Designing a minibinder for 5-formyltetrahydrofolate cyclo-ligase

The surface covered here is an exposed helix and its neighboring loops on 5-formyltetrahydrofolate cyclo-ligase from Eubacteriales. It mixes aliphatic and aromatic side chains with charged ones, and a 67-residue minibinder lies against it with two helices and their flanking loops. Every structure and binding outcome below is a computational prediction, and none comes from an assay.

Target sequence: MSIFDVKKQLRKKVREISENLCSIYKKASDDYILKNLLGMEEFKEAKTVFCFVGTKEEINTYDIIEQCFNTGKTVCVPKCLEPGHMEAFIINSIKDLTLGKFNIMEPKEFCVKIEKENIDLCIVPCVSCNSKGQRLGYGGGYYDRYLKDFTGKKINICREKLMLEDIPMDENDVKMDVVVTEKNIYHLT

Starting binder: QRRRPHEPASPEVLAEYRRLEPRFLELRARKARGELNSDADDRAYWDLIEEIFEMAERYGLDDYDRQ

The two are predicted to dock like this:
């Protein structure tokens, strides 16, 4: 079985687990992940943060984004421009978001692109990950392509209950610098 | 389809978890409104979250409201 086929099976398995997690665990996990992020020196010191806008099925990142605004950080969010390719765009408010394709919130057309060299820290989504910094993404290769030459800090957030022990990796998969769950902060380098 | 690597939830465990839910949601709503402003309120909120994590780990609470 190929790495591609194994990853596809793992995504299906983990997504099924995620859909069955109870509501108050998910809410508590979201809040504690935020607490752990706010306590990190890398996060406190970052002036420009690239953060995804979580869907209903993902970790709620709206409080992360609001805390970035409240502490005077520049916030940028992803916009998919072509299959497998995204760029970061500055938002000044959650009101700068609009519903894009596939029910994913994206920056409105007036938002300004920011080059990755000007981003201190990226909050990275996943389907799953592990304490070794291996990440299982959604399959489109968006973050692996974007982060390949990214010089800022790559912080993967994940619910502890969704982590896997081993995730097959190929040469195109990017490792994370830090993994944050509601229970732990795993510093990897 | 059950994901309970430790033990299945009993009716008593589910009742205990459902007892926690309204208290947690109330404190969380107060936090969202900026109404948790003392050290004691803050501690109560995080203690309750820890209690939710402990029960979720011990009893496997992932099925009770989704099936």
């Amino acid at each position: 079985m190929s790495i591609f086929d194994v990853k596809k099976q793992l995504r299906k398995k983990v997504r099924e687990i995620s859909e069955n997690l109870c509501s108050i665990y998910k809410k508590a996990s979201d809040d504690y992940i935020l607490k752990n992020l706010l306590g990190m020196e890398e996060f406190k010191e970052a002036k420009t943060v690239f953060c995804f806008v979580g869907t209903k099925e993902e970790i709620n990142t709206y409080d992360i984004i609001e805390q970035c605004f409240n502490t005077g950080k520049t916030v940028c969010v992803p916009k998919c421009l072509e299959p497998g390719h995204m760029e970061a765009f500055i938002i000044n408010s959650i009101k700068d978001l609009t519903l894009g394709k596939f029910n994913i919130m994206e920056p409105k057309e007036f938002c300004v692109k920011i080059e990755k060299e000007n981003i201190d820290l990226c909050i990275v989504p996943c389907v799953s990950c592990n304490s070794k910094g291996q990440r299982l993404g959604y399959g489109g290769g968006y973050y692996d392509r974007y982060l390949k030459d990214f010089t800022g800090k790559k912080i993967n957030i994940c619910r502890e209950k969704l982590m896997l022990e081993d995730i097959p990796m190929d040469e195109n998969d990017v490792k994370m610098d830090v993994v944050v769950t509601e229970k732990n902060i795993y510093h990897l380098t | 389809q059950r994901r309970r690597p430790h033990e299945p939830a009993s009716p008593e465990v589910l009742a205990e978890y459902r007892r926690l839910e309204p208290r947690f949601l109330e404190l969380r709503a107060r936090k969202a409104r900026g109404e948790l402003n003392s050290d004691a309120d803050d501690r109560a909120y995080w203690d309750l979250i820890e209690e939710i994590f402990e029960m979720a780990e011990r009893y496997g609470l992932d099925d009770y409201d989704r099936q």

Each round makes substitutions in the parent sequence, the best binder so far, and is judged against it.

1. Q: The binder's Glu57, on helix 2, forms a salt bridge with target Lys183. What does shortening it with E57D do? A: The substitution is predicted to be clearly advantageous and joins the parent sequence. Asp57 pairs with both Lys161 and Lys183 of the target, and binder Ala56 now touches target Tyr25. The shorter side chain probably holds its negative charge where both lysines can reach it.

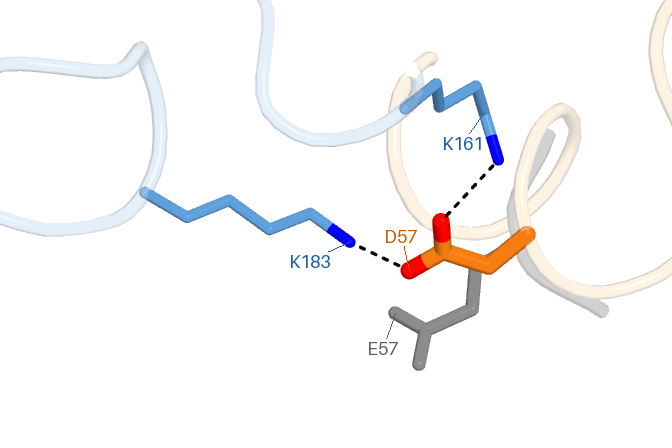
E57D beside target Lys161 and Lys183, with the old side chain in gray, the new one in orange and target residues in blue. Here and below, any dashes link polar atoms that lie close in one sampled model; some don't hold up in repeat predictions, and the text doesn't count them.

2. Q: On binder helix 1, Phe24 rests on target Ile24, Lys27 and Ala28, while Arg28 lies along Lys27 and pairs with Asp31. On helix 2, Ile52 meets target Ile24, Tyr25 and Ala28, and Phe53 covers Tyr25, Ala28, Ser29, Tyr32 and Glu182. How do F24W, R28F, I52F and F53I fare together? A: They are predicted to be severely damaging, and no reliable complex emerges. Reshaping the nonpolar core while removing a salt bridge may spoil the fit, though no one substitution can be blamed.

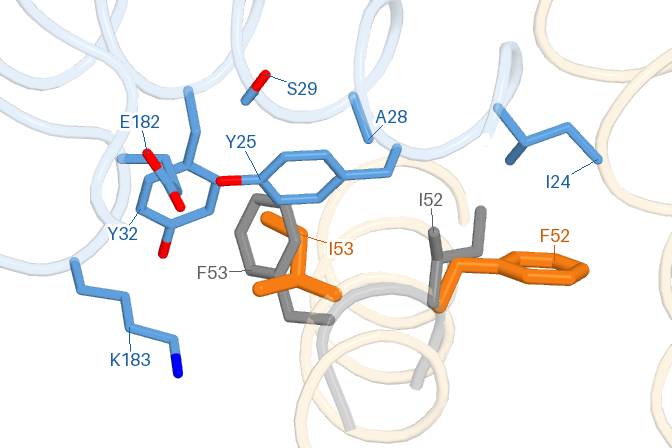
F53I and I52F with target residues including Ile24, Tyr25, Ala28 and Tyr32.

3. Q: Binder Arg2, in the opening loop, has no lasting contact, Glu21 on helix 1 leans on target Ile24, and Ile52 and Phe53 sit as before. What follows from R2P, E21F, I52L and F53Y? A: The prediction is again heavily damaging, with the binder's placement uncertain. Even leucine's different branching or tyrosine's hydroxyl could upset close packing, but the other substitutions may equally be responsible.

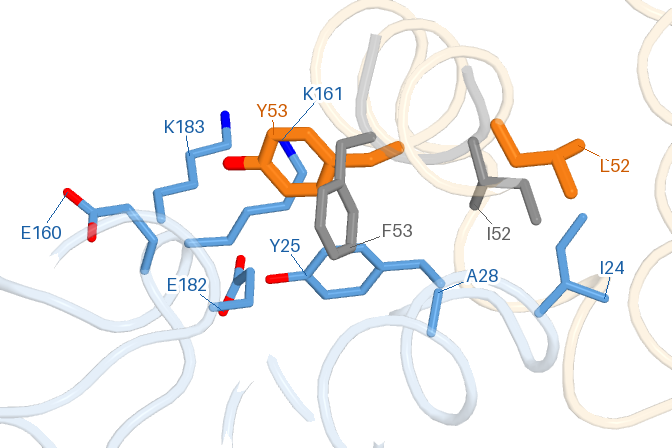
F53Y and I52L overlaid on the parent's pose, near target Ile24, Tyr25, Ala28 and Glu182.

4. Q: Trp46, on binder helix 2, lies against target Asp31, Tyr32 and Lys35. What happens with the smaller ring of W46F? A: It is predicted to be tolerated, with no real gain, so the parent sequence stays. Phe46 touches the same residues, and binder Tyr45 adds packing against Asp31. A single aromatic ring seems sufficient here.

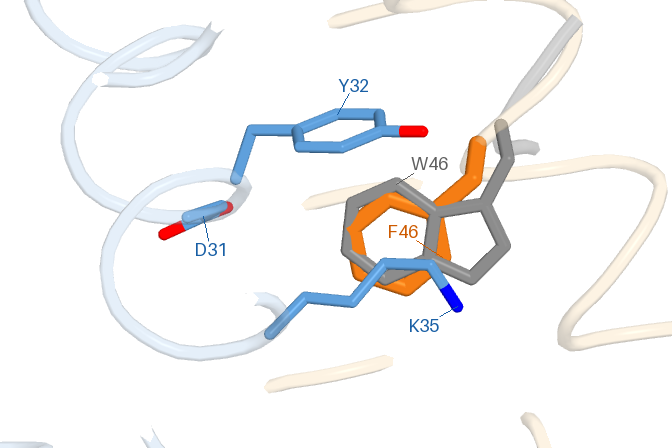
W46F next to target Asp31, Tyr32 and Lys35.

5. Q: Leu61, in the binder's C-terminal tail, contacts target Leu21 and Lys161. How does its isomer do in L61I? A: The swap is predicted to be tolerated but is not kept. Ile61 retains Lys161 and loses Leu21, suggesting that the lost contact contributes little in this design.

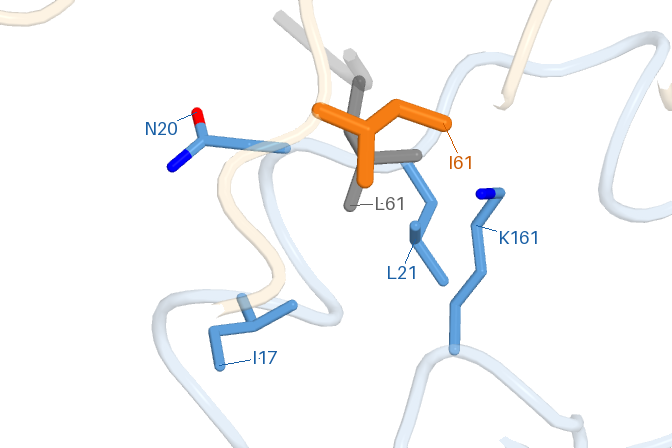
L61I among target Ile17, Asn20, Leu21 and Lys161.

6. Q: Binder Phe24 spans target Ile24, Lys27 and Ala28, and its neighbor Leu25 touches Lys27. In the tail, Asp65 grazes target Ser23 and Arg66 hydrogen-bonds to Asn20. What comes of F24N, L25F, D65H and R66N? A: This set is predicted to be strongly damaging. The binder docks differently, Asn24 keeps only target Ile24, and the other new residues find no stable partner. A small amide probably cannot replace the ring's broad nonpolar face, although its effect is not isolated.

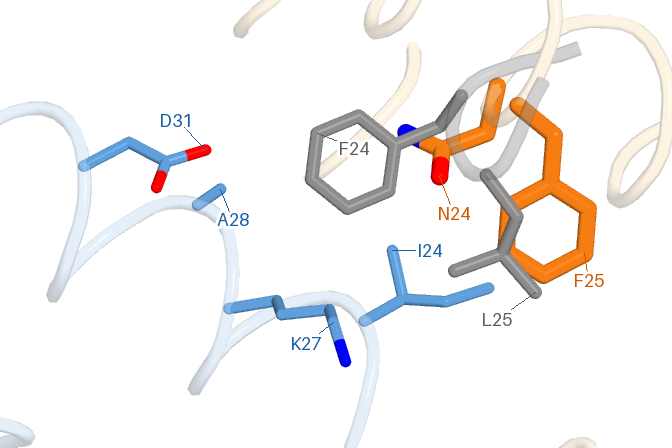
F24N and L25F facing target Ile24, Lys27, Ala28 and Asp31.

7. Q: The binder's loop residue His6 brushes target Asn20, Glu50 on helix 2 brushes Tyr32, Ile52 sits in the core, and Asp57 bridges Lys161 and Lys183. What is the effect of H6A, E50I, I52L and D57T? A: A very damaging result is predicted, in a different pose. Ile50 meets target Leu10 and Lys13, while Thr57 touches Ile17 and Lys161 and hydrogen-bonds to the latter's backbone. Ala6 and Leu52 have no steady partner. These new contacts apparently cannot make up for the lost charge pairing and core packing.

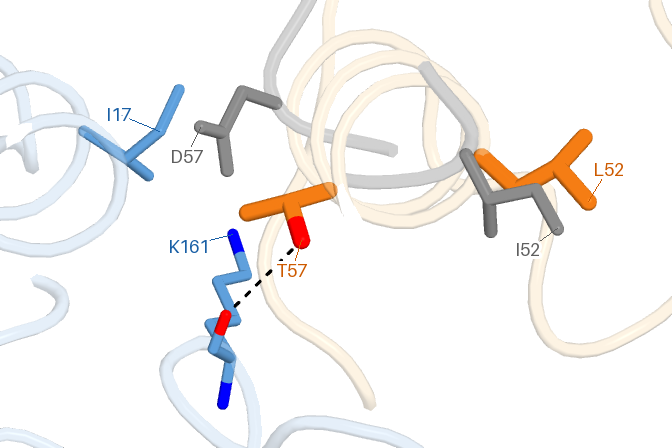
D57T and I52L near target Ile17 and Lys161, with the old binder overlaid on the new pose.

8. Q: Binder Trp46 covers target Asp31, Tyr32 and Lys35, and Glu50 only skims Tyr32. In the tail, Asp63 skims target Asn20 and Tyr64 rests on Cys22. Where do W46F, E50A, D63N and Y64K lead? A: The combination is predicted to be clearly advantageous and becomes the parent sequence. Phe46 and Asn63 keep the old contacts, Ala50 makes none, and the pose shifts. Lys64 hydrogen-bonds to the backbone of target Glu19, makes a backbone-to-backbone bond with Asn20, and lies along Asn20, Leu21 and Cys22. Binder Asp62 gains packing on target Leu21 and Tyr25 and a backbone bond with Cys22. W46F alone was neutral, so a better-seated tail is a plausible explanation, but no single substitution can take the credit.

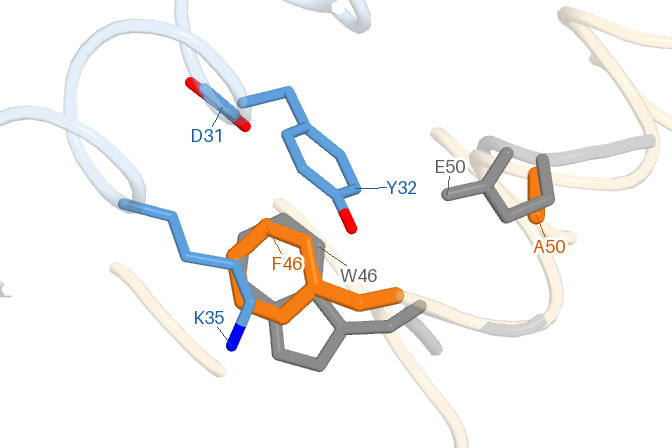
W46F and E50A alongside target Asp31, Tyr32 and Lys35.

9. Q: Binder Glu21 leans on target Ile24. What if E21Q exchanges its acid for an amide? A: Although the shape is nearly identical, this is predicted to be severely damaging, and no trustworthy pose is found. The Ile24 contact does not explain why. The charge may matter, perhaps within the binder itself.

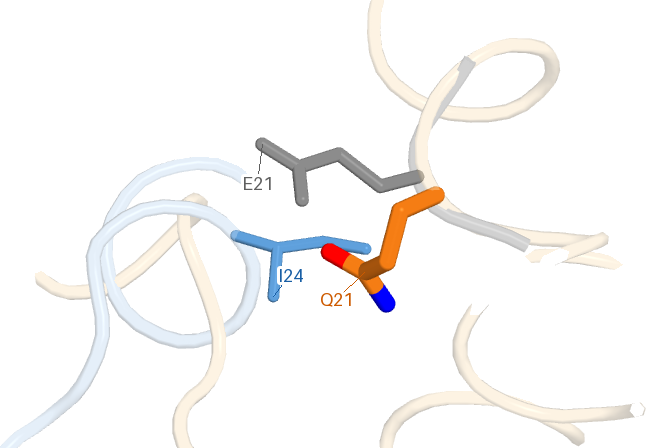
E21Q overlaid on the parent's pose, beside target Ile24.

10. Q: Binder Phe46 and Phe53 both meet target Tyr32. Asp62 holds target Leu21, Cys22 and Tyr25 and pairs with Lys161, while Asp65 grazes Asn20. How do F46H, F53W, D62E and D65N perform? A: Together they are predicted to be highly damaging. In a shifted pose, Trp53 keeps the old contacts and adds target Lys183, but His46 only brushes Tyr32. Glu62 and Asn65 have no steady contacts, and binder Lys64 releases target Glu19 and Asn20. The loosened tail and thinner packing at position 46 probably outweigh the added contact.

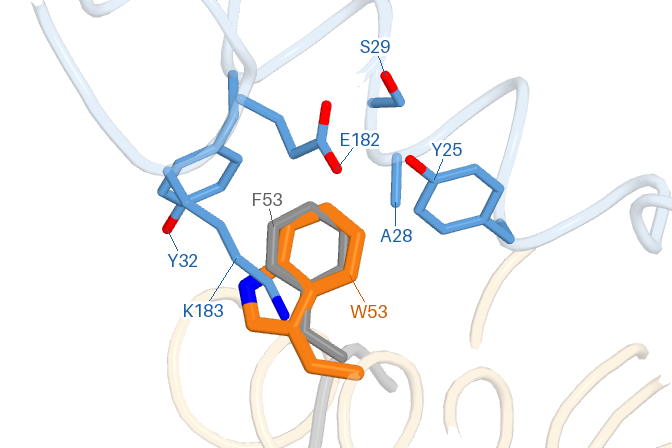
F53W against target Tyr25, Ala28, Ser29, Tyr32, Glu182 and Lys183.

11. Q: Binder Arg28 and Tyr45 engage target Asp31, by a salt bridge and a hydrogen bond respectively. Ile52 packs against target Ile24 and Ala28, and Arg3 in the opening loop has no regular partner. What do R3M, R28Q, Y45I and I52M do? A: They are predicted to be deeply damaging, leaving no dependable complex. Glutamine lacks arginine's charge and isoleucine lacks tyrosine's hydroxyl, so poorer pairing with Asp31 is one possible cause.

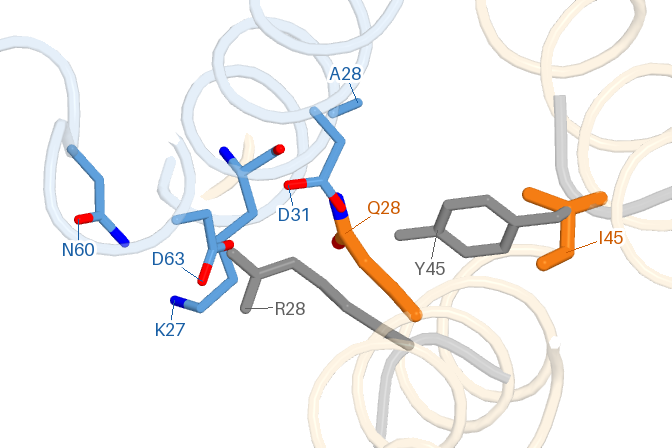
R28Q and Y45I overlaid on the parent's pose, near target Lys27, Ala28 and Asp31.

12. Q: Asp41, on binder helix 2, makes no sustained contact with the target. How does D41A turn out? A: It is predicted to be plainly damaging. Ala41 makes no contact either, yet the pose shifts and binder Asp62 loses target Leu21, Cys22 and Tyr25. The effect looks indirect, and the contacts do not show how it arises.

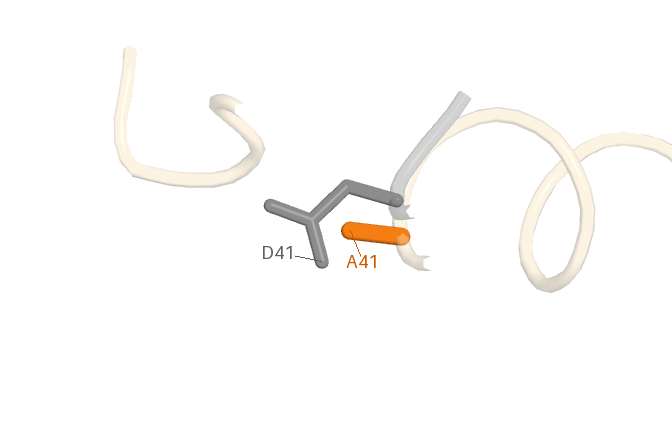
D41A, with no target residue close enough to be drawn.

13. Q: Leu20, on binder helix 1, just reaches target Ile24. What does adding a charge with L20K bring? A: Predicted to be tolerated, it leaves the parent sequence in place. Lys20 has no steady contact, so the leucine's light touch probably matters little.

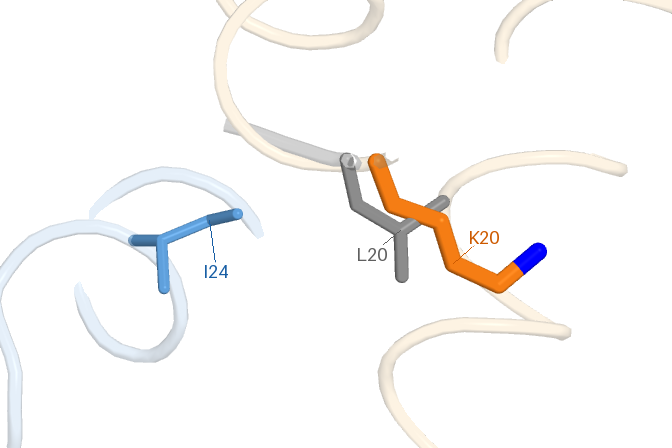
L20K near target Ile24.

14. Q: Asp65, in the binder's tail, grazes target Asn20. What about lengthening it with D65E? A: This too is predicted to be tolerated and is not carried forward. Glu65 grazes the same residue, consistent with a peripheral position that has room for either acid.

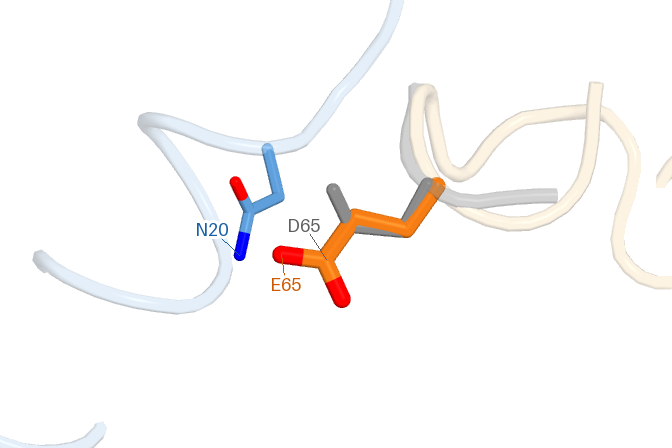
D65E near target Asn20.

15. Q: Binder Arg2 lightly touches target Glu165, Phe24 and Phe53 flank target Ala28, and Lys64 follows the target from Glu19 to Cys22. What results from R2K, F24E, F53W and K64I? A: The outcome is predicted to be severely damaging, with no convincing pose. Putting a charge against nonpolar target Ile24 and Ala28 is a likely liability, though the changes at 53 and 64 may contribute.

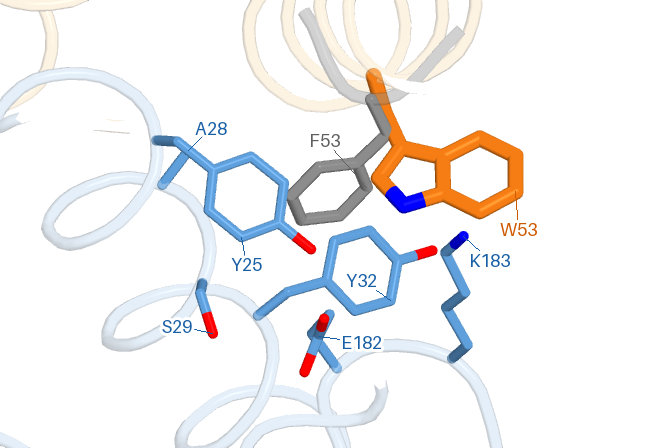
F53W overlaid on the parent's pose, near target Tyr25, Ala28, Tyr32 and Glu182.

The best design overall comes from round 8 and carries W46F, E50A, E57D, D63N and Y64K. It is predicted to bind far better than the starting binder, with a confidently modelled interface.

Final binder: QRRRPHEPASPEVLAEYRRLEPRFLELRARKARGELNSDADDRAYFDLIAEIFEMADRYGLDNKDRQ

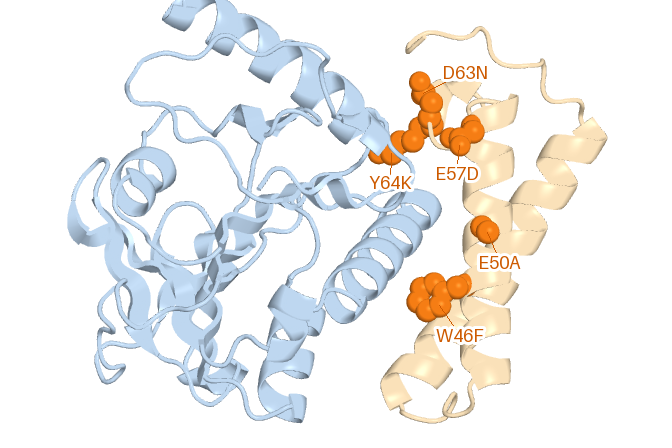
The final complex, with the target in pale blue, the binder in pale orange and side chains that differ from the start as orange spheres.

For this target, the predictions favor a nonpolar core in which binder Phe24, Ile49, Ile52 and Phe53 cover target Ile24, Tyr25, Ala28 and Tyr32, with phenylalanine or tryptophan at position 46. Around it they favor matched polar groups: binder Arg28 and Tyr45 at target Asp31, Asp42 at Lys35, and a short acid at 57 for Lys161 and Lys183. The tail does best with Asp62 and Lys64 lying along target Glu19 to Cys22, held partly by backbone hydrogen bonds.

Binder positions 20, 61 and 65 accept the single substitutions tried. The predictions argue against neutralizing binder Glu21 or Asp41, despite their few or absent contacts. They also discourage altering Phe24, Arg28, Ile52 or Phe53, though these were changed only in groups, so their individual importance remains an inference.